The target was a DUF4442 domain-containing protein from a Gemmatimonadota bacterium, and the chain used may represent just one domain of it. Its binding site combined a largely hydrophobic helical surface with neighbouring strands and loops bearing several charged side chains. The binder was a nanobody.

Target sequence: MTLEPGHVKVQLRERRSIRNHLQSIHAIALANLGELTTGLALVGALPESIRGILVGLNVSYTKKARGTIESEAMCTIPEVYEPMDYRVDAKIRDSSGDIVAEVHAHWRLGPVPEKKNTK

Starting nanobody: QVQLQESGGGLVQAGGSLRLTCALSERIDNVIWMGWFRQPPGKEREFVASLEGIGGEMHYTDSVKGRFTISRDNAENTLYLQMNSLKTEDTAVYYCAALAREPDAPFLRKFYWGQGTQVTVSS

The two are predicted to dock like this:
């Protein structure tokens, strides 16, 4: 697992709990992996004063995902002064190096809101 | 909306143990990733350990492997970090983090940070 500002790799091993009945990793597990990878790459590198909200996710599945897979996201880290949208992509590969899925994550970045209990 | 509250930090001698607790305000089943980060004095925040909500995959940074254990209790909506064989270099503010689904807003997911808890390991 690599977890650096703007560069994250996350592995996922095929397990019974995430396998569909067709003997491959569930499409939802791949989508969640791409979402997670992009969020860690971007939001994990931003100041604590900035939050990220995933507002859109596009996933293209290109090969059945079997065995151990790895999701990789790379992005530049923007300066965030007001709410803004920012796209981060992840590519998910199998042990052969083949892309099994491509994930386009649309993040809405903005300042952390004031605490609600002060209302 | 998910709120994260850390506890269990403190002062401990090297070789000692602490258990950090992160309480979630929502069902832990709605969280697709949970983890612990730490910020040592004068350094950037760094990854410590994570638990994936799907599949239960656990990850650890190399410096804590074999000493730290991440776990969760679904009934209590709680994430734990058991820290054994503590070293002075483990001194940091420890943060809980989660990527959660919004049950009432199916298009939105949020990444949440806790407030942090201080761990100080003295020699």
């Amino acid at each position: 697992m690599t977890l650096e500002p703007g560069h994250v790799k996350v592995q996922l091993r095929e397990r019974r709990s995430i396998r569909n009945h067709l003997q491959s990793i569930h499409a939802i597990a791949l989508a969640n992996l791409g979402e997670l990878t992009t969020g860690l790459a971007l939001v994990g590198a931003l100041p604590e004063s900035i939050r990220g909200i995933l507002v859109g996710l596009n996933v293209s599945y290109t090969k059945k995902a079997r065995g151990t897979i790895e999701s990789e996201a790379m992005c530049t880290i923007p300066e965030v002064y007001e709410p803004m949208d920012y796209r981060v992509d992840a590519k998910i590969r199998d042990s052969s190096g083949d892309i099994v899925a491509e994930v386009h994550a649309h993040w809405r970045l903005g300042p952390v809101p004031e605490k609600k209990n002060t209302k | 909306q998910v709120q994260l509250q850390e506890s269990g930090g403190g002062l401990v001698q090297a070789g000692g143990s602490l258990r950090l607790t992160c309480a979630l305000s929502e069902r832990i089943d709605n969280v697709i990733w949970m983890g612990w980060f730490r910020q040592p004095p004068g350094k950037e925040r760094e990854f410590v350990a994570s638990l994936e909500g799907i599949g239960g995959e656990m990850h650890y940074t190399d410096s804590v492997k074999g000493r730290f254990t991440i776990s969760r209790d679904n009934a209590e909506n709680t994430l734990y970090l058991q820290m054994n064989s503590l070293k002075t270099e483990d001194t940091a503010v420890y943060y809980c983090a989660a990527l959660a689904r919004e049950p009432d807003a199916p298009f939105l997911r949020k990444f949440y940070w806790g407030q942090g808890t201080q761990v100080t390991v003295s020699s």

Residues were numbered sequentially along each chain, without an antibody numbering scheme. All structures and binding effects described here were computed, and none was measured in an experiment.

In the starting model, the nanobody's Trp33 (CDR1) and Leu99 and Phe111 (CDR3) covered a helical patch formed by the target's Leu36, Leu40 and Val43. Framework residues Phe37 and Phe47 met the target's N-terminus. The nanobody's Glu57 (CDR2) formed salt bridges with target Arg13 and Arg15, and its Arg109 (CDR3) with target Glu35. Each step made one substitution in the best design so far and was judged against that design.

## Step 1: Lys110Asp

With Lys110Asp in CDR3, the nanobody was predicted to bind more weakly. The lysine had only grazed the target's Arg51 and Gly52, and the variant could not be placed reliably. The charge reversal may have mattered, but such slight contacts did not explain the loss. Lysine stayed.

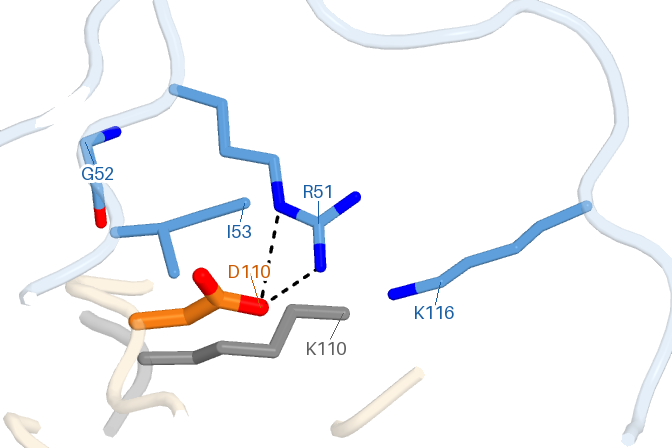
Lys110Asp near target Arg51, Gly52, Ile53 and Lys116, with the old side chain in gray, the new one in orange and target residues in blue. Here and below, any dashes link polar atoms that lie close in one sampled model; the text goes by what most predictions agree on, which may be fewer bonds.

## Step 2: Trp33Asn

Trp33Asn in CDR1 made predicted binding much weaker and was discarded. The indole ring had rested on the target's Leu36 and Leu40, whereas the variant had no dependable binding geometry. A small polar amide was probably a poor cover for these hydrophobic side chains.

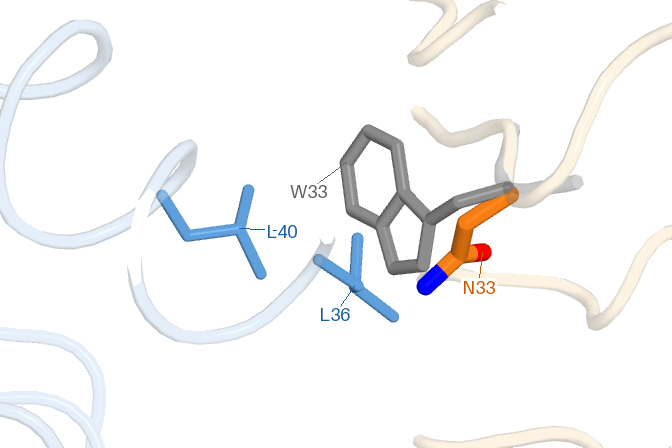
Trp33Asn beside target Leu36 and Leu40, with the variant superimposed on the earlier design's pose.

## Step 3: Arg109Leu

The CDR3 substitution Arg109Leu left predicted binding about the same. Arginine had touched the target's Leu54 and formed a salt bridge with its Glu35; leucine kept only a packing contact with Glu35. The ion pair seemed to contribute little net benefit here, perhaps because burying charges costs hydration. Arginine was retained.

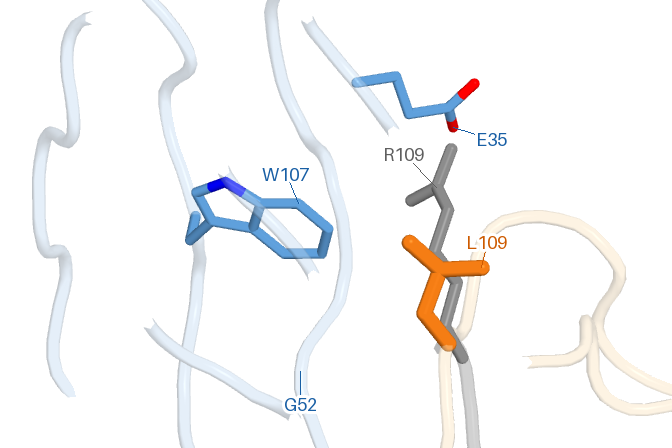
Arg109Leu near target Glu35, Gly52 and Trp107, with the earlier binder superimposed on the new pose.

## Step 4: Trp33Ser

The Trp33Ser variant was predicted to bind far more weakly and was set aside. As with asparagine, its position on the target was uncertain. Serine has almost no nonpolar surface, so it presumably could not replace the ring's contact with target Leu36 and Leu40.

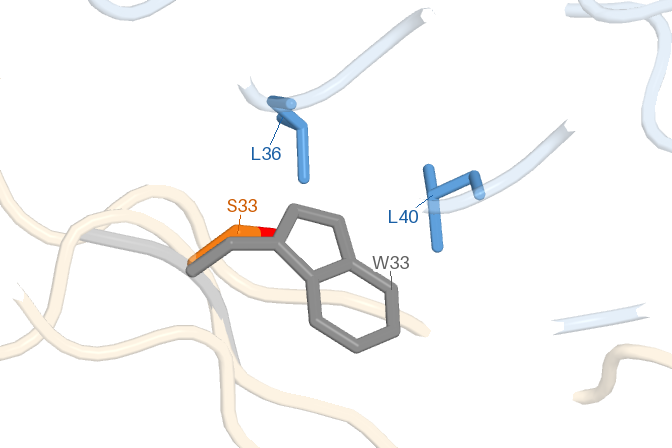
Trp33Ser beside target Leu36 and Leu40, with the variant overlaid on the earlier design's pose.

## Step 5: Gly55Thr

Predicted binding was essentially unchanged by Gly55Thr in CDR2. Threonine preserved glycine's backbone hydrogen bond to target Arg15 and added contact with target Leu12. There was evidently room for a side chain, but this small one brought no clear gain, and the starting design remained the best so far.

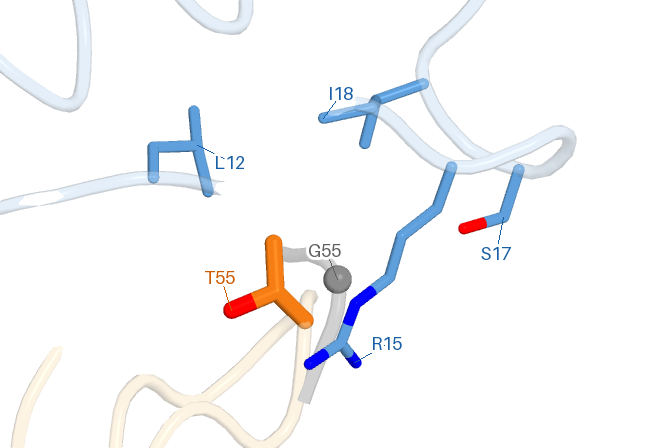
Gly55Thr among target Leu12, Arg15, Ser17 and Ile18.

## Step 6: Leu99Tyr

Leu99Tyr in CDR3 gave a nanobody predicted to bind more tightly, and it became the best design so far. Leucine had reached only the target's Leu36. Tyrosine lay along Leu36, Gly39, Leu40 and Val43 and hydrogen-bonded to Glu35. Glycine leaves an opening on a helix surface, which probably let the flat ring settle close while its hydroxyl met the carboxylate.

Elsewhere, the nanobody's Glu57 gained a hydrogen bond to the backbone of target Arg13, and its Leu108 met target Arg51, while its Arg109 lost a packing contact with Glu35.

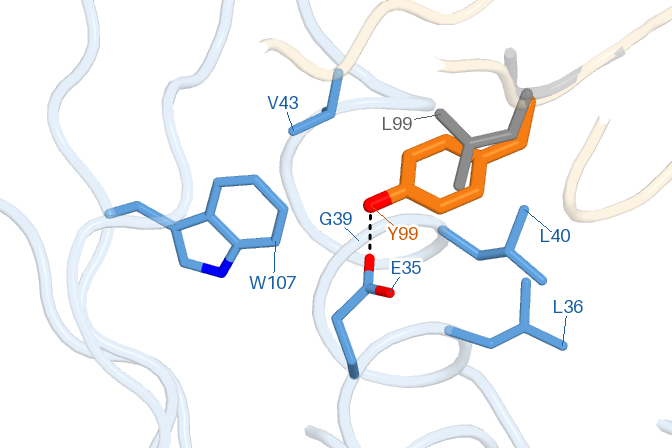
Leu99Tyr with target Glu35, Leu36, Gly39, Leu40, Val43 and Trp107, the earlier binder being overlaid on the new pose.

## Step 7: His59Asn

His59Asn in CDR2 had no appreciable effect on predicted binding and was not adopted. Histidine had lain against target Met1 and Gln11 and hydrogen-bonded to the Gln11 backbone. Asparagine only brushed both residues, which suggested that these contacts were dispensable.

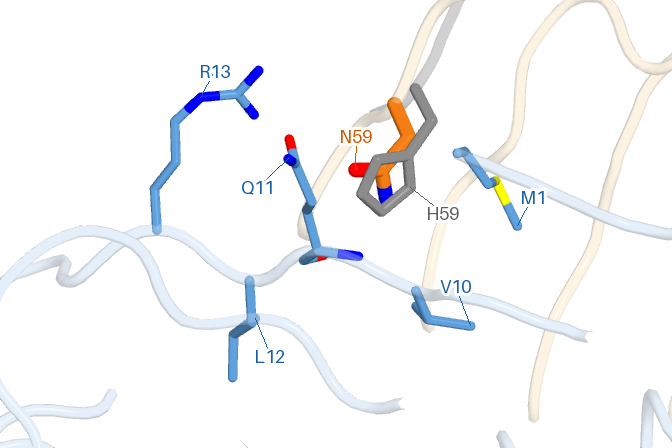
His59Asn near target Met1, Val10, Gln11, Leu12 and Arg13.

## Step 8: Gly55Phe

With Gly55Phe, the design was predicted to bind more tightly. In the preceding model, glycine had made only marginal contact with target Arg15 and Ile18. Phenylalanine reached the target's Leu12, Ile18, Ala29 and Asn32, and its backbone hydrogen-bonded to Arg15. Filling this mostly nonpolar recess probably supplied the gain, although the nanobody's Glu52 lost its contact with target Leu36. Phe55 was carried forward with Tyr99.

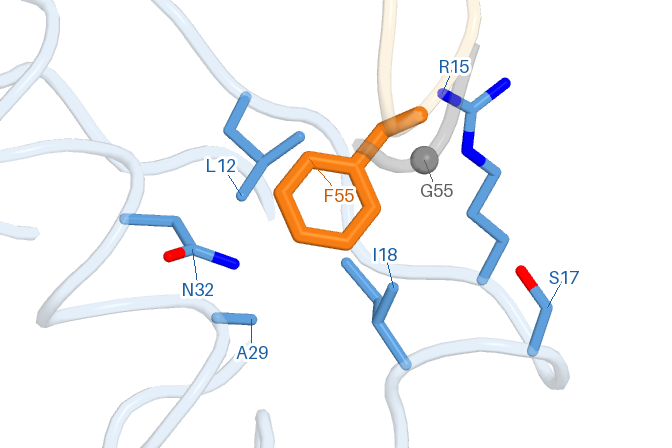
Gly55Phe among target Leu12, Arg15, Ser17, Ile18, Ala29 and Asn32.

## Step 9: Arg109Phe

Weaker binding was predicted for Arg109Phe, so arginine stayed. Both residues made a main-chain hydrogen bond with target Gly52 and touched target Trp107. Phenylalanine added contact with target Leu54 but gave up the salt bridge to Glu35. Since leucine had been tolerated earlier, the lost charge was an incomplete explanation. The rigid ring may have fitted poorly, or the ion pair may have mattered more in this later design.

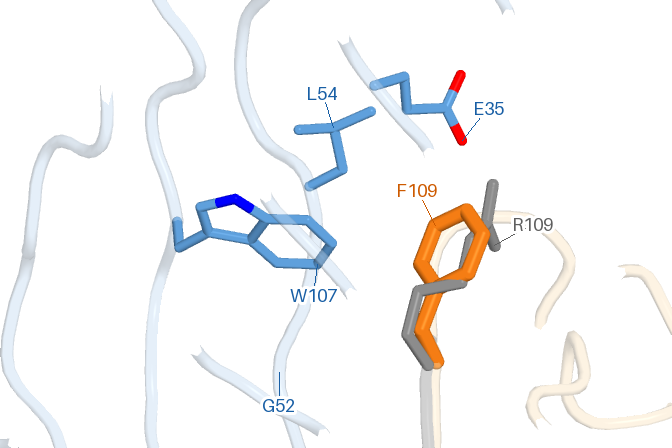
Arg109Phe near target Glu35, Gly52, Leu54 and Trp107.

## Step 10: Phe55Ile

The Phe55Ile variant was predicted to bind about as well as the best design so far. Isoleucine kept the contact with target Leu12 but lost those with Ile18, Ala29 and Asn32, along with the backbone hydrogen bond to Arg15. The contacts did not explain why this cost so little, though a smaller hydrophobic group may have sufficed. Phenylalanine was kept.

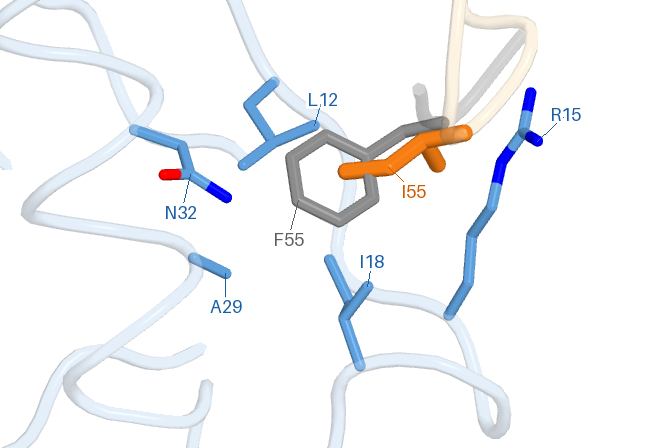
Phe55Ile among target Leu12, Arg15, Ile18, Ala29 and Asn32.

## Step 11: Lys110Gly

Lys110Gly made little difference to predicted binding and was not carried forward. Lysine by now hydrogen-bonded to the backbone of target Glu48 and touched Val112, whereas glycine merely skimmed target Val43. A new salt bridge between the nanobody's Glu102 and target Arg51 may have compensated. The result hinted that the earlier penalty came from adding aspartate more than from removing lysine.

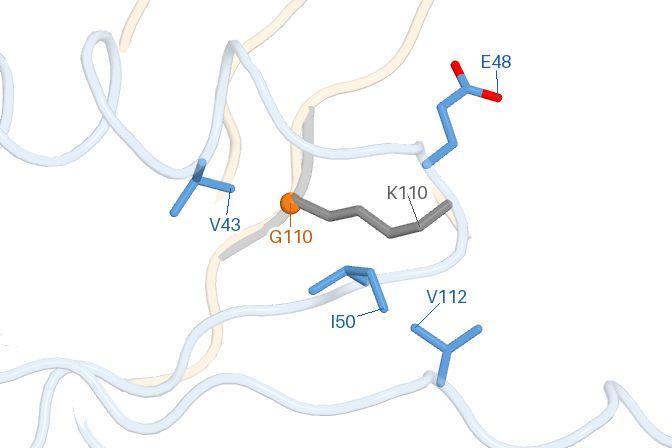
Lys110Gly near target Val43, Glu48, Ile50 and Val112.

## Step 12: Trp33Leu

Trp33Leu was predicted to bind much more weakly and was dropped. Tryptophan had spanned the target's Met1, Leu3, Leu36 and Leu40, while leucine reached Leu40 alone. The nanobody's Tyr99 also lost its hydrogen bond to target Glu35. Hydrophobicity was apparently not enough: the broad indole seemed to bridge the target's N-terminus and helix, and perhaps to steady the tyrosine.

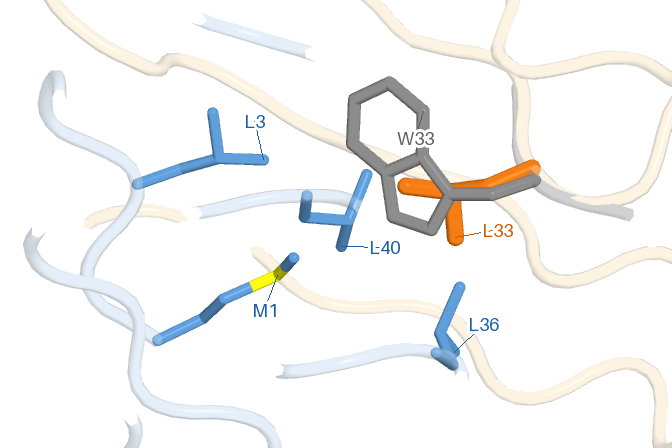
Trp33Leu with target Met1, Leu3, Leu36 and Leu40.

## Step 13: Phe107Ile

Predicted binding weakened with Phe107Ile in CDR3, and phenylalanine was retained. Its main chain had hydrogen-bonded to that of target Leu54, in a strand. Isoleucine touched target Ile53 but lacked this bond. Because either residue can make backbone bonds, the branched side chain probably acted indirectly, by shifting the loop.

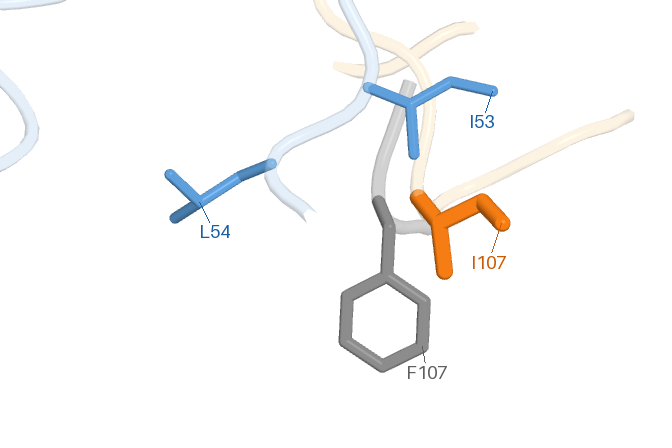
Phe107Ile beside target Ile53 and Leu54.

## Step 14: Tyr99Asp

For Tyr99Asp, far weaker binding was predicted, and tyrosine stayed. The variant's placement was too uncertain to assign contacts. Aspartate would remove the ring covering target Leu36, Gly39, Leu40 and Val43 and bring a negative charge near Glu35, both likely to be unfavorable.

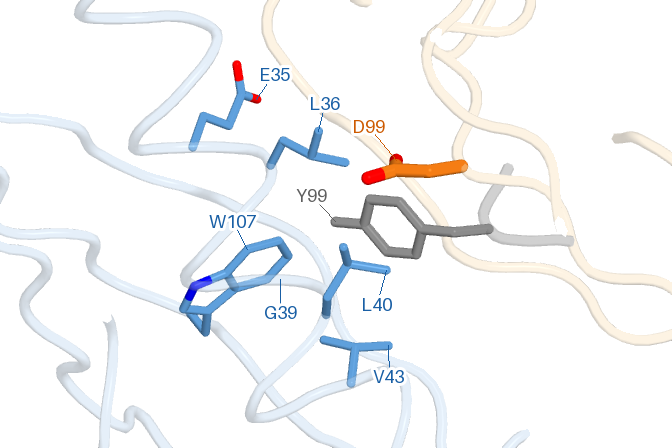
Tyr99Asp with target Glu35, Leu36, Gly39, Leu40, Val43 and Trp107.

## Step 15: Tyr99Trp

The Tyr99Trp variant was predicted to bind much more weakly and was not kept. Tryptophan touched the target's Glu35, Leu36, Gly39 and Trp107, but lacked tyrosine's hydrogen bond to Glu35 and its contacts with Leu40 and Val43. The nanobody's Lys110 also lost its hold on target Glu48 and Val112. The larger ring seemingly sat differently and disturbed the loop, so aromatic character alone did not suffice.

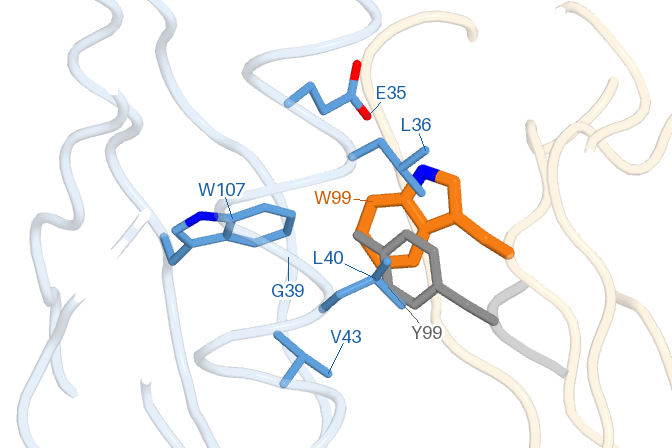
Tyr99Trp with target Glu35, Leu36, Gly39, Leu40, Val43 and Trp107.

## Step 16: Phe55Val

Phe55Val left predicted binding roughly level, and phenylalanine remained. Valine kept the backbone hydrogen bond to target Arg15 and touched Arg15 and Ile18, but no longer reached Leu12, Ala29 or Asn32. Together with the isoleucine result, this suggested that the recess accepted nonpolar side chains of several sizes.

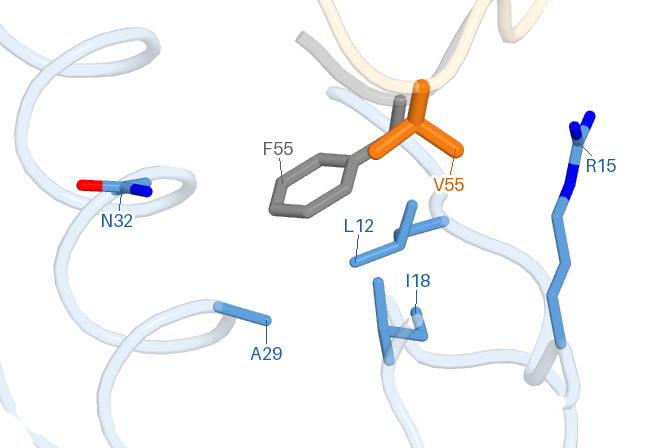
Phe55Val among target Leu12, Arg15, Ile18, Ala29 and Asn32.

## Step 17: Glu52Ile

Tighter binding was predicted for Glu52Ile in CDR2, which became the best design so far. Glutamate had scarcely reached the target's Leu36, whereas isoleucine sat against it, and the nanobody's Phe55 gained contact with target Leu33. Replacing a carboxylate beside a hydrophobic patch probably both spared the cost of dehydrating a charge and improved the packing.

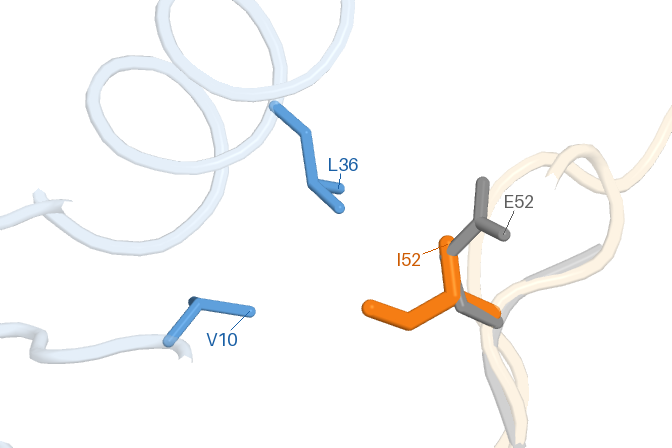
Glu52Ile near target Val10 and Leu36.

## Step 18: Trp33Leu

Made in the design carrying Ile52, Trp33Leu was predicted to bind more weakly and was discarded. Leucine again kept only target Leu40, losing Met1, Leu3 and Leu36. The nanobody's Tyr99 lost its hydrogen bond to target Glu35, and its Phe55 no longer touched target Ile18. The penalty was smaller than before, possibly because Ile52 helped cover Leu36.

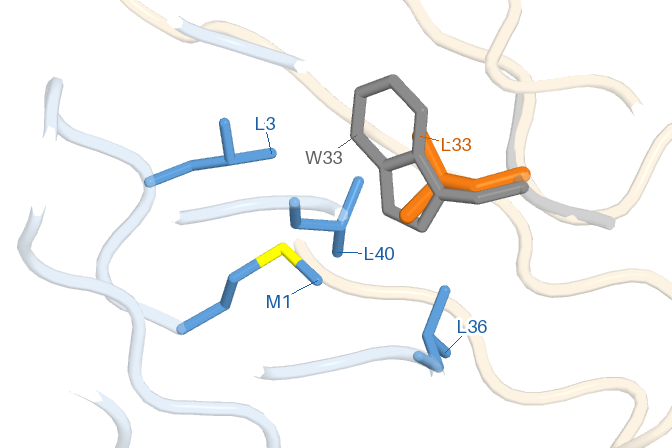
Trp33Leu in the Ile52 design, with target Met1, Leu3, Leu36 and Leu40.

## The resulting design and its site

The best design overall carried Glu52Ile/Gly55Phe/Leu99Tyr. It was predicted to bind far more tightly than the starting nanobody, and its interface was modelled with confidence.

Final nanobody: QVQLQESGGGLVQAGGSLRLTCALSERIDNVIWMGWFRQPPGKEREFVASLIGIFGEMHYTDSVKGRFTISRDNAENTLYLQMNSLKTEDTAVYYCAAYAREPDAPFLRKFYWGQGTQVTVSS

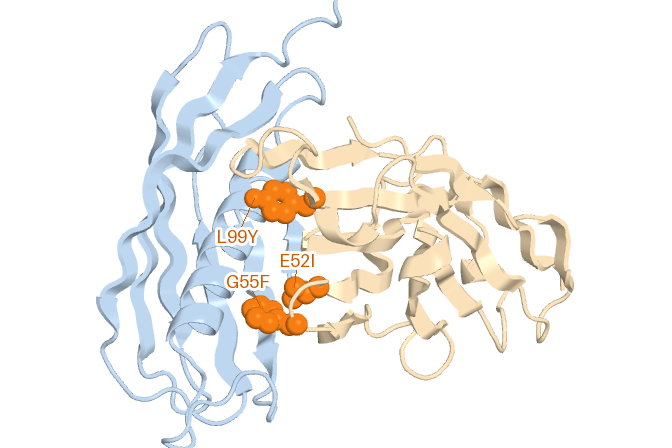
The final complex, with the target in pale blue, the nanobody in pale orange and the side chains that differ from the start as orange spheres.

The predictions favored close, well-shaped cover of the target's helical surface around Leu36 and Leu40. Nanobody positions 33 and 99 were the most demanding. Position 33 needed tryptophan's breadth to reach from that helix to the target's N-terminus. Position 99 favored tyrosine, lying over target Gly39 and hydrogen-bonding to Glu35. Beside them, position 52 favored isoleucine over glutamate, and position 55 favored a nonpolar side chain, with isoleucine and valine doing about as well as phenylalanine.

Around this core, the nanobody's Phe107 and Arg109 made main-chain bonds to the target strand at Leu54 and Gly52, and both were worth keeping. Its Glu57 paired with target Arg13 and Arg15 but was never varied. The side-chain hydrogen bonds of nanobody His59 and Lys110 appeared expendable.

The predictions argued against smaller or polar residues at nanobody position 33, aspartate or tryptophan at 99, isoleucine at 107, phenylalanine at 109 and aspartate at 110. Above all, they favored keeping charge away from the target's helical leucines and covering them with side chains of matching shape.